The starting design is an antibody Fv that sits against a BrnT family toxin from Alphaproteobacteria.

Target sequence: MIFEWDANKAQINLEKHGVSFELATLIFEDIDRITVKDTRHDYGEERNIILGQVVGRVLVVVTTERDTTQTIRIISARKANKREGRRYDDR

Starting design: VH: QVQLVQSGAEVKKPGASVKVSCKASGYLFINVAFQWVRQAPGQGLEWMGEIYYDTGRAEYTENFKDRVTMTRDTSTSTVYMELSSLRSEDTAVYYCARSNLFSPFGPNMEVWGQGTLVTVSS VL: DIQMTQSPSSLSASVGDRVTITCGASENIDDNLNWYQQKPGKAPKLLIYGADRLKDGVPSRFSGSGSGTDFTLTISSLQPEDFATYYCQNNYNVILTFGQGTKVEIK

Binder residues carry H: or L: for the heavy or light chain, target residues have no prefix, and numbering is sequential along each chain. CDR-H3 lies across the target's strands, with H:Phe102 against Val36, Ile49 and Leu51. CDR-H2 forms salt bridges to the helix bearing Arg83, Arg86, Arg87 and Asp90, and CDR-L3 meets Asn81, Lys82 and Arg83.

All structures and outcomes here are computed predictions, and no binding has been measured. Each mutant is built on and compared with the baseline, the best design so far, which only an improvement replaces.

Introduced into CDR-H2, H:Arg57Lys gives a predicted affinity that is conserved. Lysine keeps the salt bridge to Asp90, although its charge lies near Arg86, so either basic side chain seems to serve.

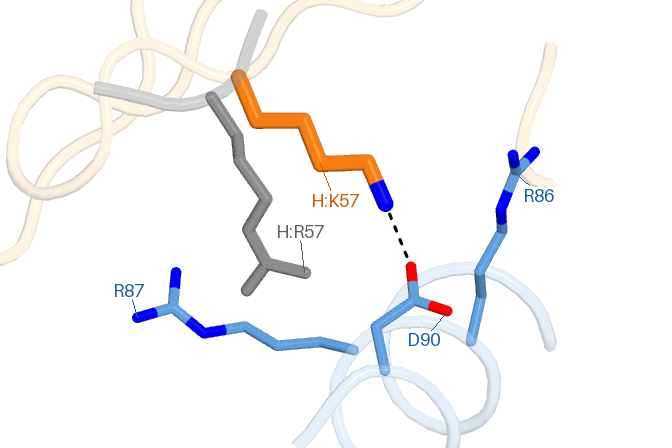
H:Arg57Lys with Arg86, Arg87 and Asp90, showing the old side chain in gray, the new in orange and target residues in blue. Dashes in these pictures mark polar contacts in a single prediction; some don't hold up in repeat predictions, and the text doesn't count them.

In CDR-L3, L:Asn93Asp makes the modelled Fv bind better, and the mutant becomes the baseline. Both side chains only graze Lys82 and Arg83, while H:Phe102 loses contact with Glu84. A negative charge may suit these basic neighbours, but the contacts give no clear explanation.

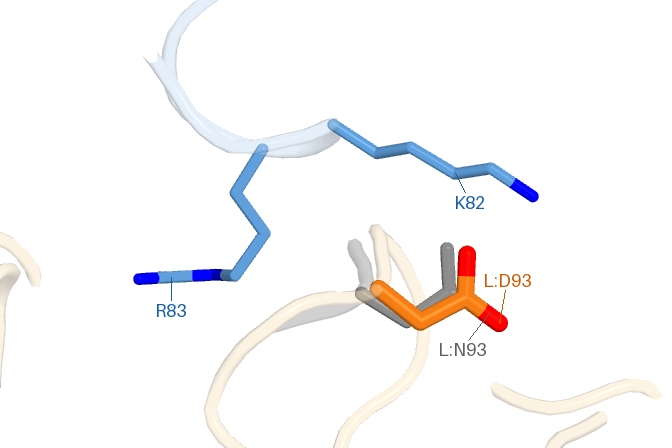
L:Asn93Asp beside Lys82 and Arg83.

As a result of H:Pro104Glu in CDR-H3, computed affinity increases. Proline rests on Ile49 and Val62, with a backbone hydrogen bond to Arg78. Glutamate gives up Ile49 but keeps the rest, adding a salt bridge to Arg47 and a hydrogen bond to Ser76. It probably helps by reaching polar groups on the strands that proline cannot satisfy. The change is carried forward.

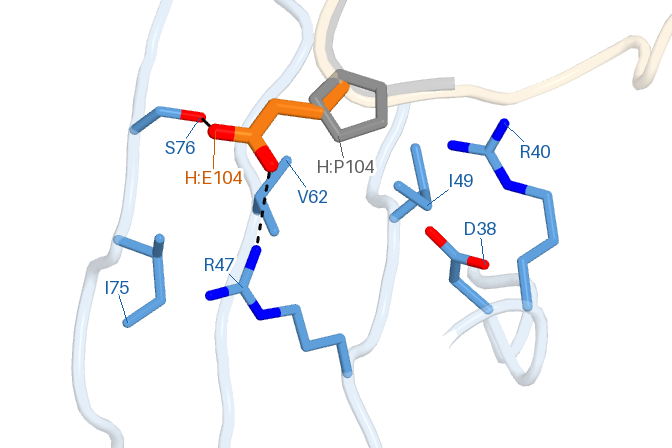
H:Pro104Glu among Arg47, Ile49, Val62 and Ser76.

Given H:Glu50Met in CDR-H2, predicted binding drops. The salt bridge to Arg83 gives way to a glancing contact, and H:Phe102 leaves Ile34 and Leu51. Losing the charge is the likely cause, and a new backbone hydrogen bond between L:Asp93 and Arg83 does not make up for it.

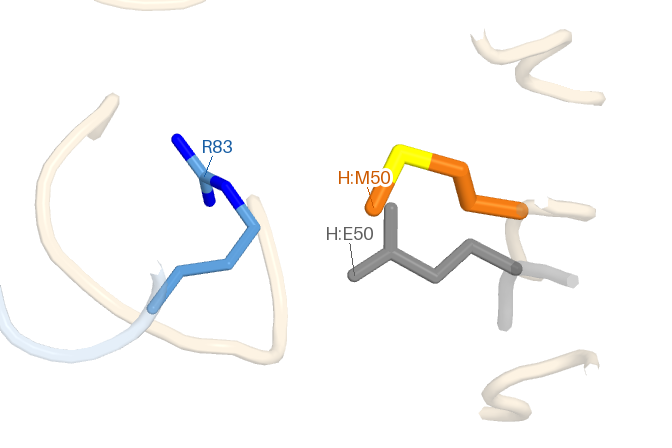
H:Glu50Met next to Arg83.

H:Phe102Leu in CDR-H3 is expected to leave affinity intact. Leucine still covers Val36, Ile49 and Leu51 but no longer reaches Ile34 or Arg87, the latter now met by H:Leu101. This hydrophobic patch apparently does not require an aromatic ring.

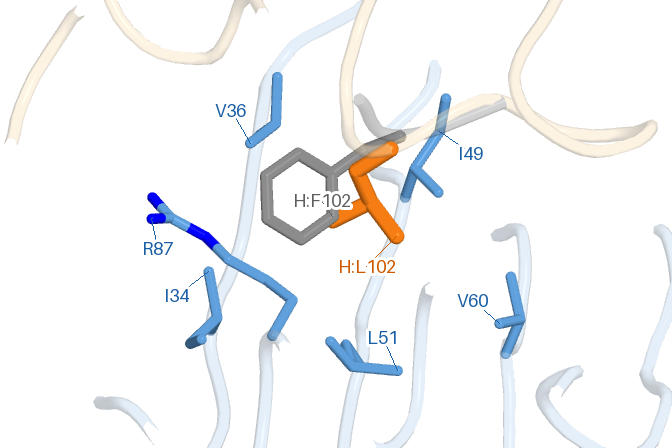
H:Phe102Leu with Ile34, Val36, Ile49, Leu51 and Arg87.

The model suggests that L:Tyr92Leu in CDR-L3 leaves affinity far lower than before. Tyrosine lies against Asn81 and Lys82, and its backbone hydrogen-bonds to that of Lys82. Leucine loses this bond and scarcely reaches either residue. The ring's packing may be what holds the backbones together.

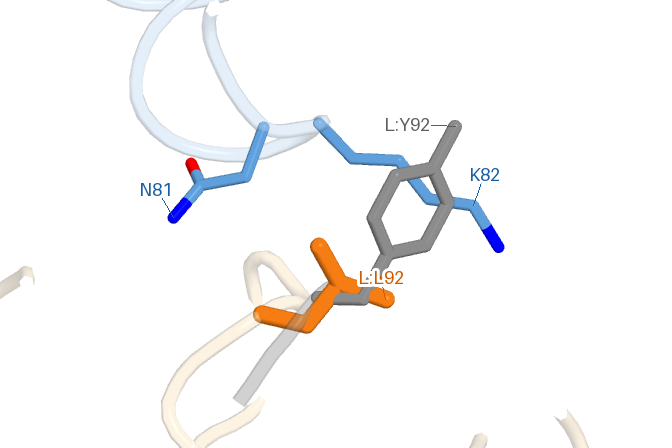
L:Tyr92Leu beside Asn81 and Lys82.

Introduced into CDR-L3, the reversion L:Asp93Asn gives about the same predicted affinity. In the current baseline the aspartate forms a salt bridge to Lys82, whereas asparagine only brushes it. Elsewhere, H:Glu104 loses its bond to Ser76 and the heavy chain gains packing along the helix. The earlier benefit of aspartate thus looks uncertain or dependent on context, though it stays in the baseline.

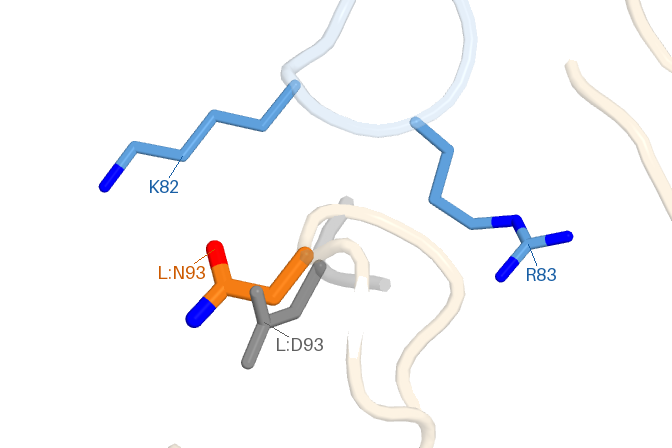
L:Asp93Asn beside Lys82 and Arg83.

In CDR-H3, H:Pro107Glu makes the modelled Fv bind far better, and this mutant is the new baseline. Proline simply rests against Arg83. Glutamate preserves that contact and forms salt bridges to Arg83 and Arg87. Around it, H:Leu101 settles against Arg87 and L:Val94 gains a backbone hydrogen bond to Arg83, while H:Phe102 leaves Ile49. Matching the helix's concentrated positive charge probably accounts for the gain.

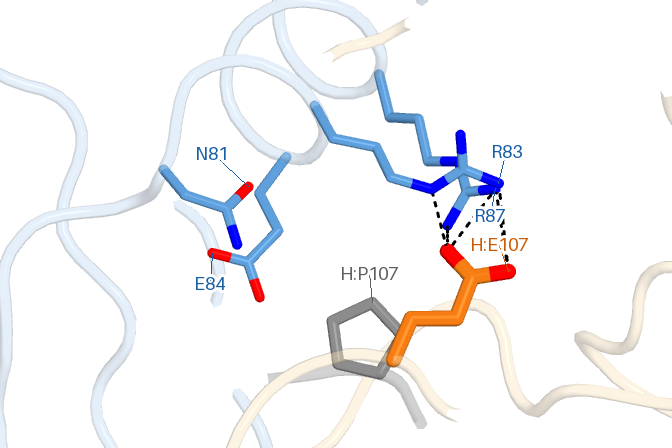
H:Pro107Glu among Asn81, Arg83, Glu84 and Arg87.

After L:Asn32Ser in CDR-L1, computed affinity holds. Serine loses asparagine's packing against Asn81 but still hydrogen-bonds to it, which suggests that a small polar group is enough.

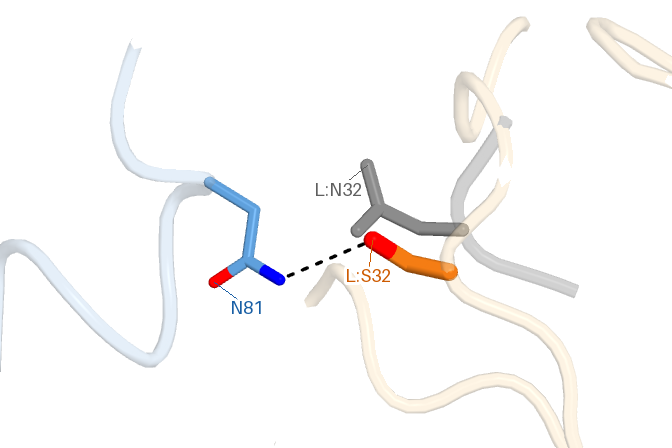
L:Asn32Ser next to Asn81.

Given H:Glu107Asp in CDR-H3, predicted binding stays level. The shorter acid no longer packs against Arg83, yet retains the salt bridges to Arg83 and Arg87. Charge appears to matter more here than length.

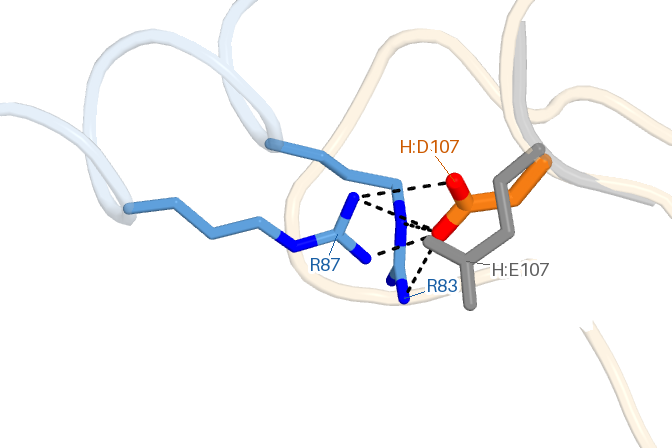
H:Glu107Asp with Arg83 and Arg87.

L:Asp52Gln in CDR-L2 is expected to leave affinity much as it is. In this baseline the aspartate is only marginally in touch with Lys16, so there is probably little to lose. Glutamine makes no lasting target contact, while elsewhere H:Tyr52 engages Asp90.

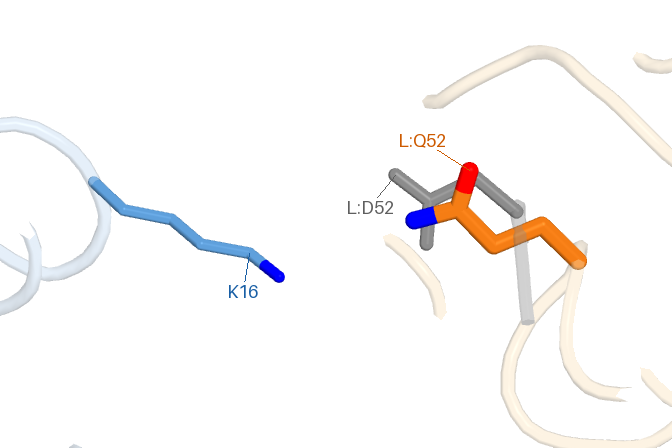
L:Asp52Gln with Lys16.

The model suggests that H:Glu104Gly in CDR-H3 lowers affinity. The backbone hydrogen bond to Arg78 survives, but the contacts with Arg47, Val62 and Ser76 vanish. This supports the view that glutamate contributes through its own side chain, beyond merely replacing proline.

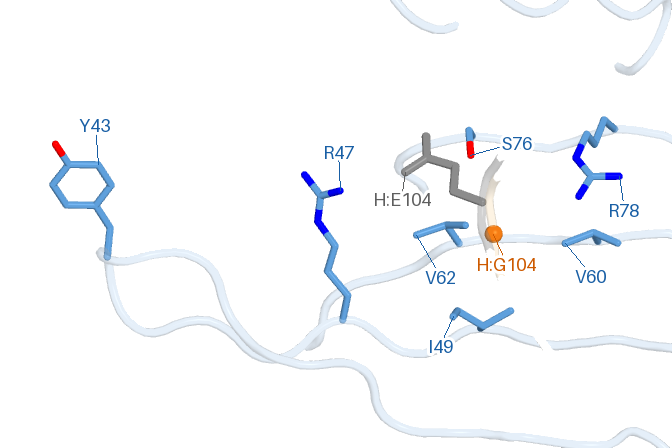
H:Glu104Gly among Arg47, Val62, Ser76 and Arg78.

Introduced into CDR-L3, L:Val94Thr conserves predicted affinity. Threonine, similar in shape to valine, keeps the packing against Arg86 and the backbone hydrogen bond to Arg83, and also touches Lys82. In the heavy chain, a hydrogen bond to Asp90 appears and that to Ser76 is lost.

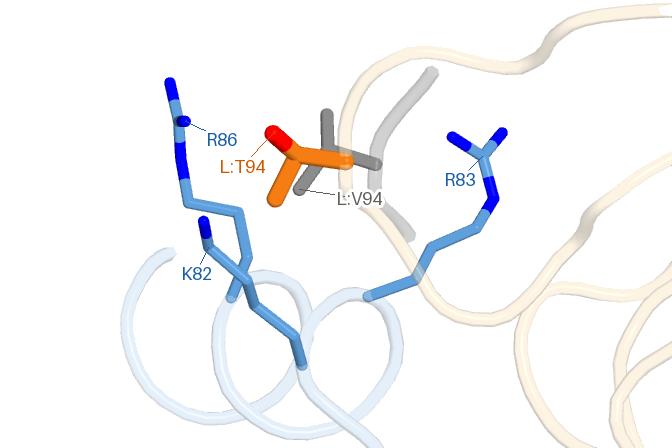
L:Val94Thr with Lys82, Arg83 and Arg86.

At the same position, L:Val94Pro makes the modelled Fv bind no differently. Proline keeps valine's contacts and adds packing against Lys82 and Arg83. Among other shifts, H:Glu59 loses its salt bridge to Arg86 and H:Glu104 its bond to Ser76, so gains and losses may cancel.

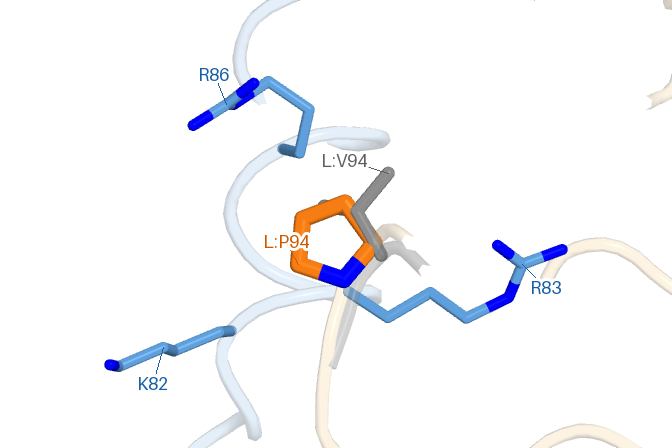
L:Val94Pro with Lys82, Arg83 and Arg86.

After H:Ser103Thr in CDR-H3, computed affinity holds. Either residue makes a backbone hydrogen bond to Arg78, which the added methyl group apparently does not disturb.

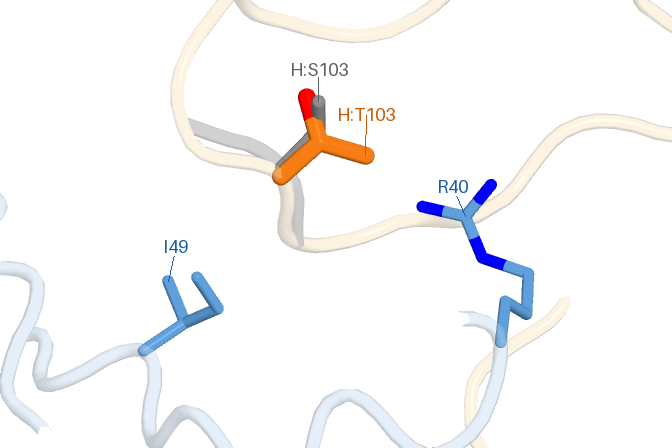
H:Ser103Thr near Arg40 and Ile49.

Given H:Glu50Lys in CDR-H2, predicted binding drops sharply. The baseline glutamate pairs with Arg83 and Arg87, whereas lysine forfeits those bridges and sets a positive charge beside Arg83. L:Val94 and L:Leu96 also lose their hold on Arg83, although new contacts form elsewhere. Read alongside the methionine mutant, this suggests that removing the negative charge is costly and reversing it more so.

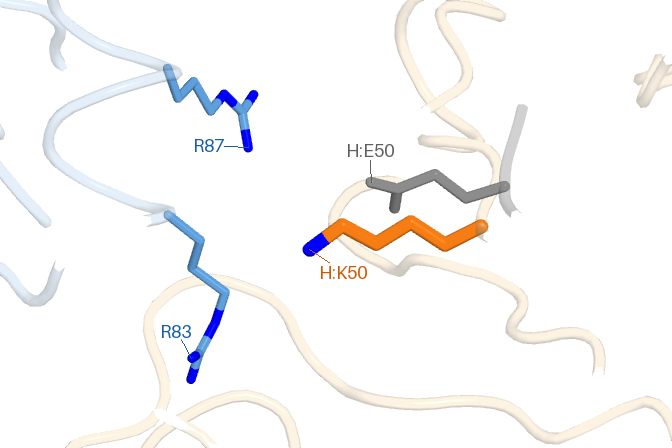
H:Glu50Lys with Arg83 and Arg87.

H:Leu101Val in CDR-H3 is expected to leave affinity intact. Valine still lies against Arg87 but lacks leucine's backbone hydrogen bond to it, so that bond seems dispensable.

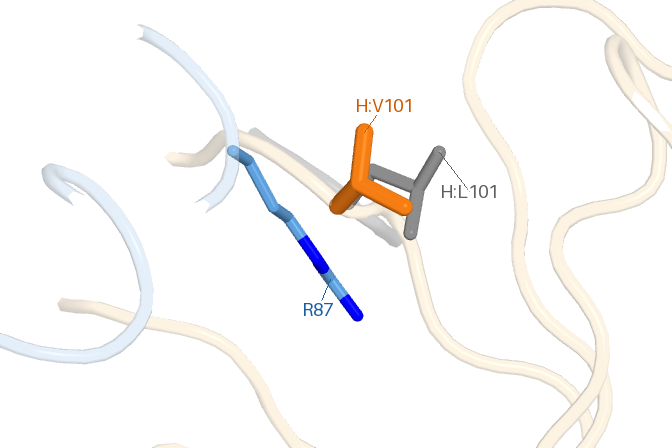
H:Leu101Val next to Arg87.

The best design overall carries L:Asn93Asp, H:Pro104Glu and H:Pro107Glu. It is predicted to bind far better than the starting design, and its interface is modelled with confidence.

Final design: VH: QVQLVQSGAEVKKPGASVKVSCKASGYLFINVAFQWVRQAPGQGLEWMGEIYYDTGRAEYTENFKDRVTMTRDTSTSTVYMELSSLRSEDTAVYYCARSNLFSEFGENMEVWGQGTLVTVSS VL: DIQMTQSPSSLSASVGDRVTITCGASENIDDNLNWYQQKPGKAPKLLIYGADRLKDGVPSRFSGSGSGTDFTLTISSLQPEDFATYYCQNNYDVILTFGQGTKVEIK

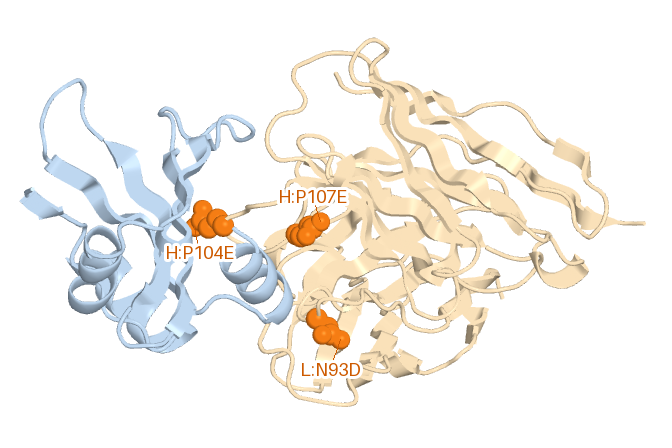
The final complex, with the target in pale blue, the binder in pale orange and the side chains that differ from the start as orange spheres.

Against this target, the predictions favor acidic side chains placed to meet its arginines: H:Glu50 and either glutamate or aspartate at H:107 for Arg83 and Arg87, and H:Glu104 for Arg47. The case for L:Asp93 near Lys82 is weaker. They also favor keeping L:Tyr92 against Asn81 and Lys82, and accept phenylalanine or leucine at H:102 over the hydrophobic strands. Positions H:57, H:101, H:103, L:32, L:52 and L:94 tolerate the changes tried, without predicted gain. The changes to avoid are removing or reversing the charge at H:50, stripping the side chain from H:104, and trading the ring at L:92 for leucine.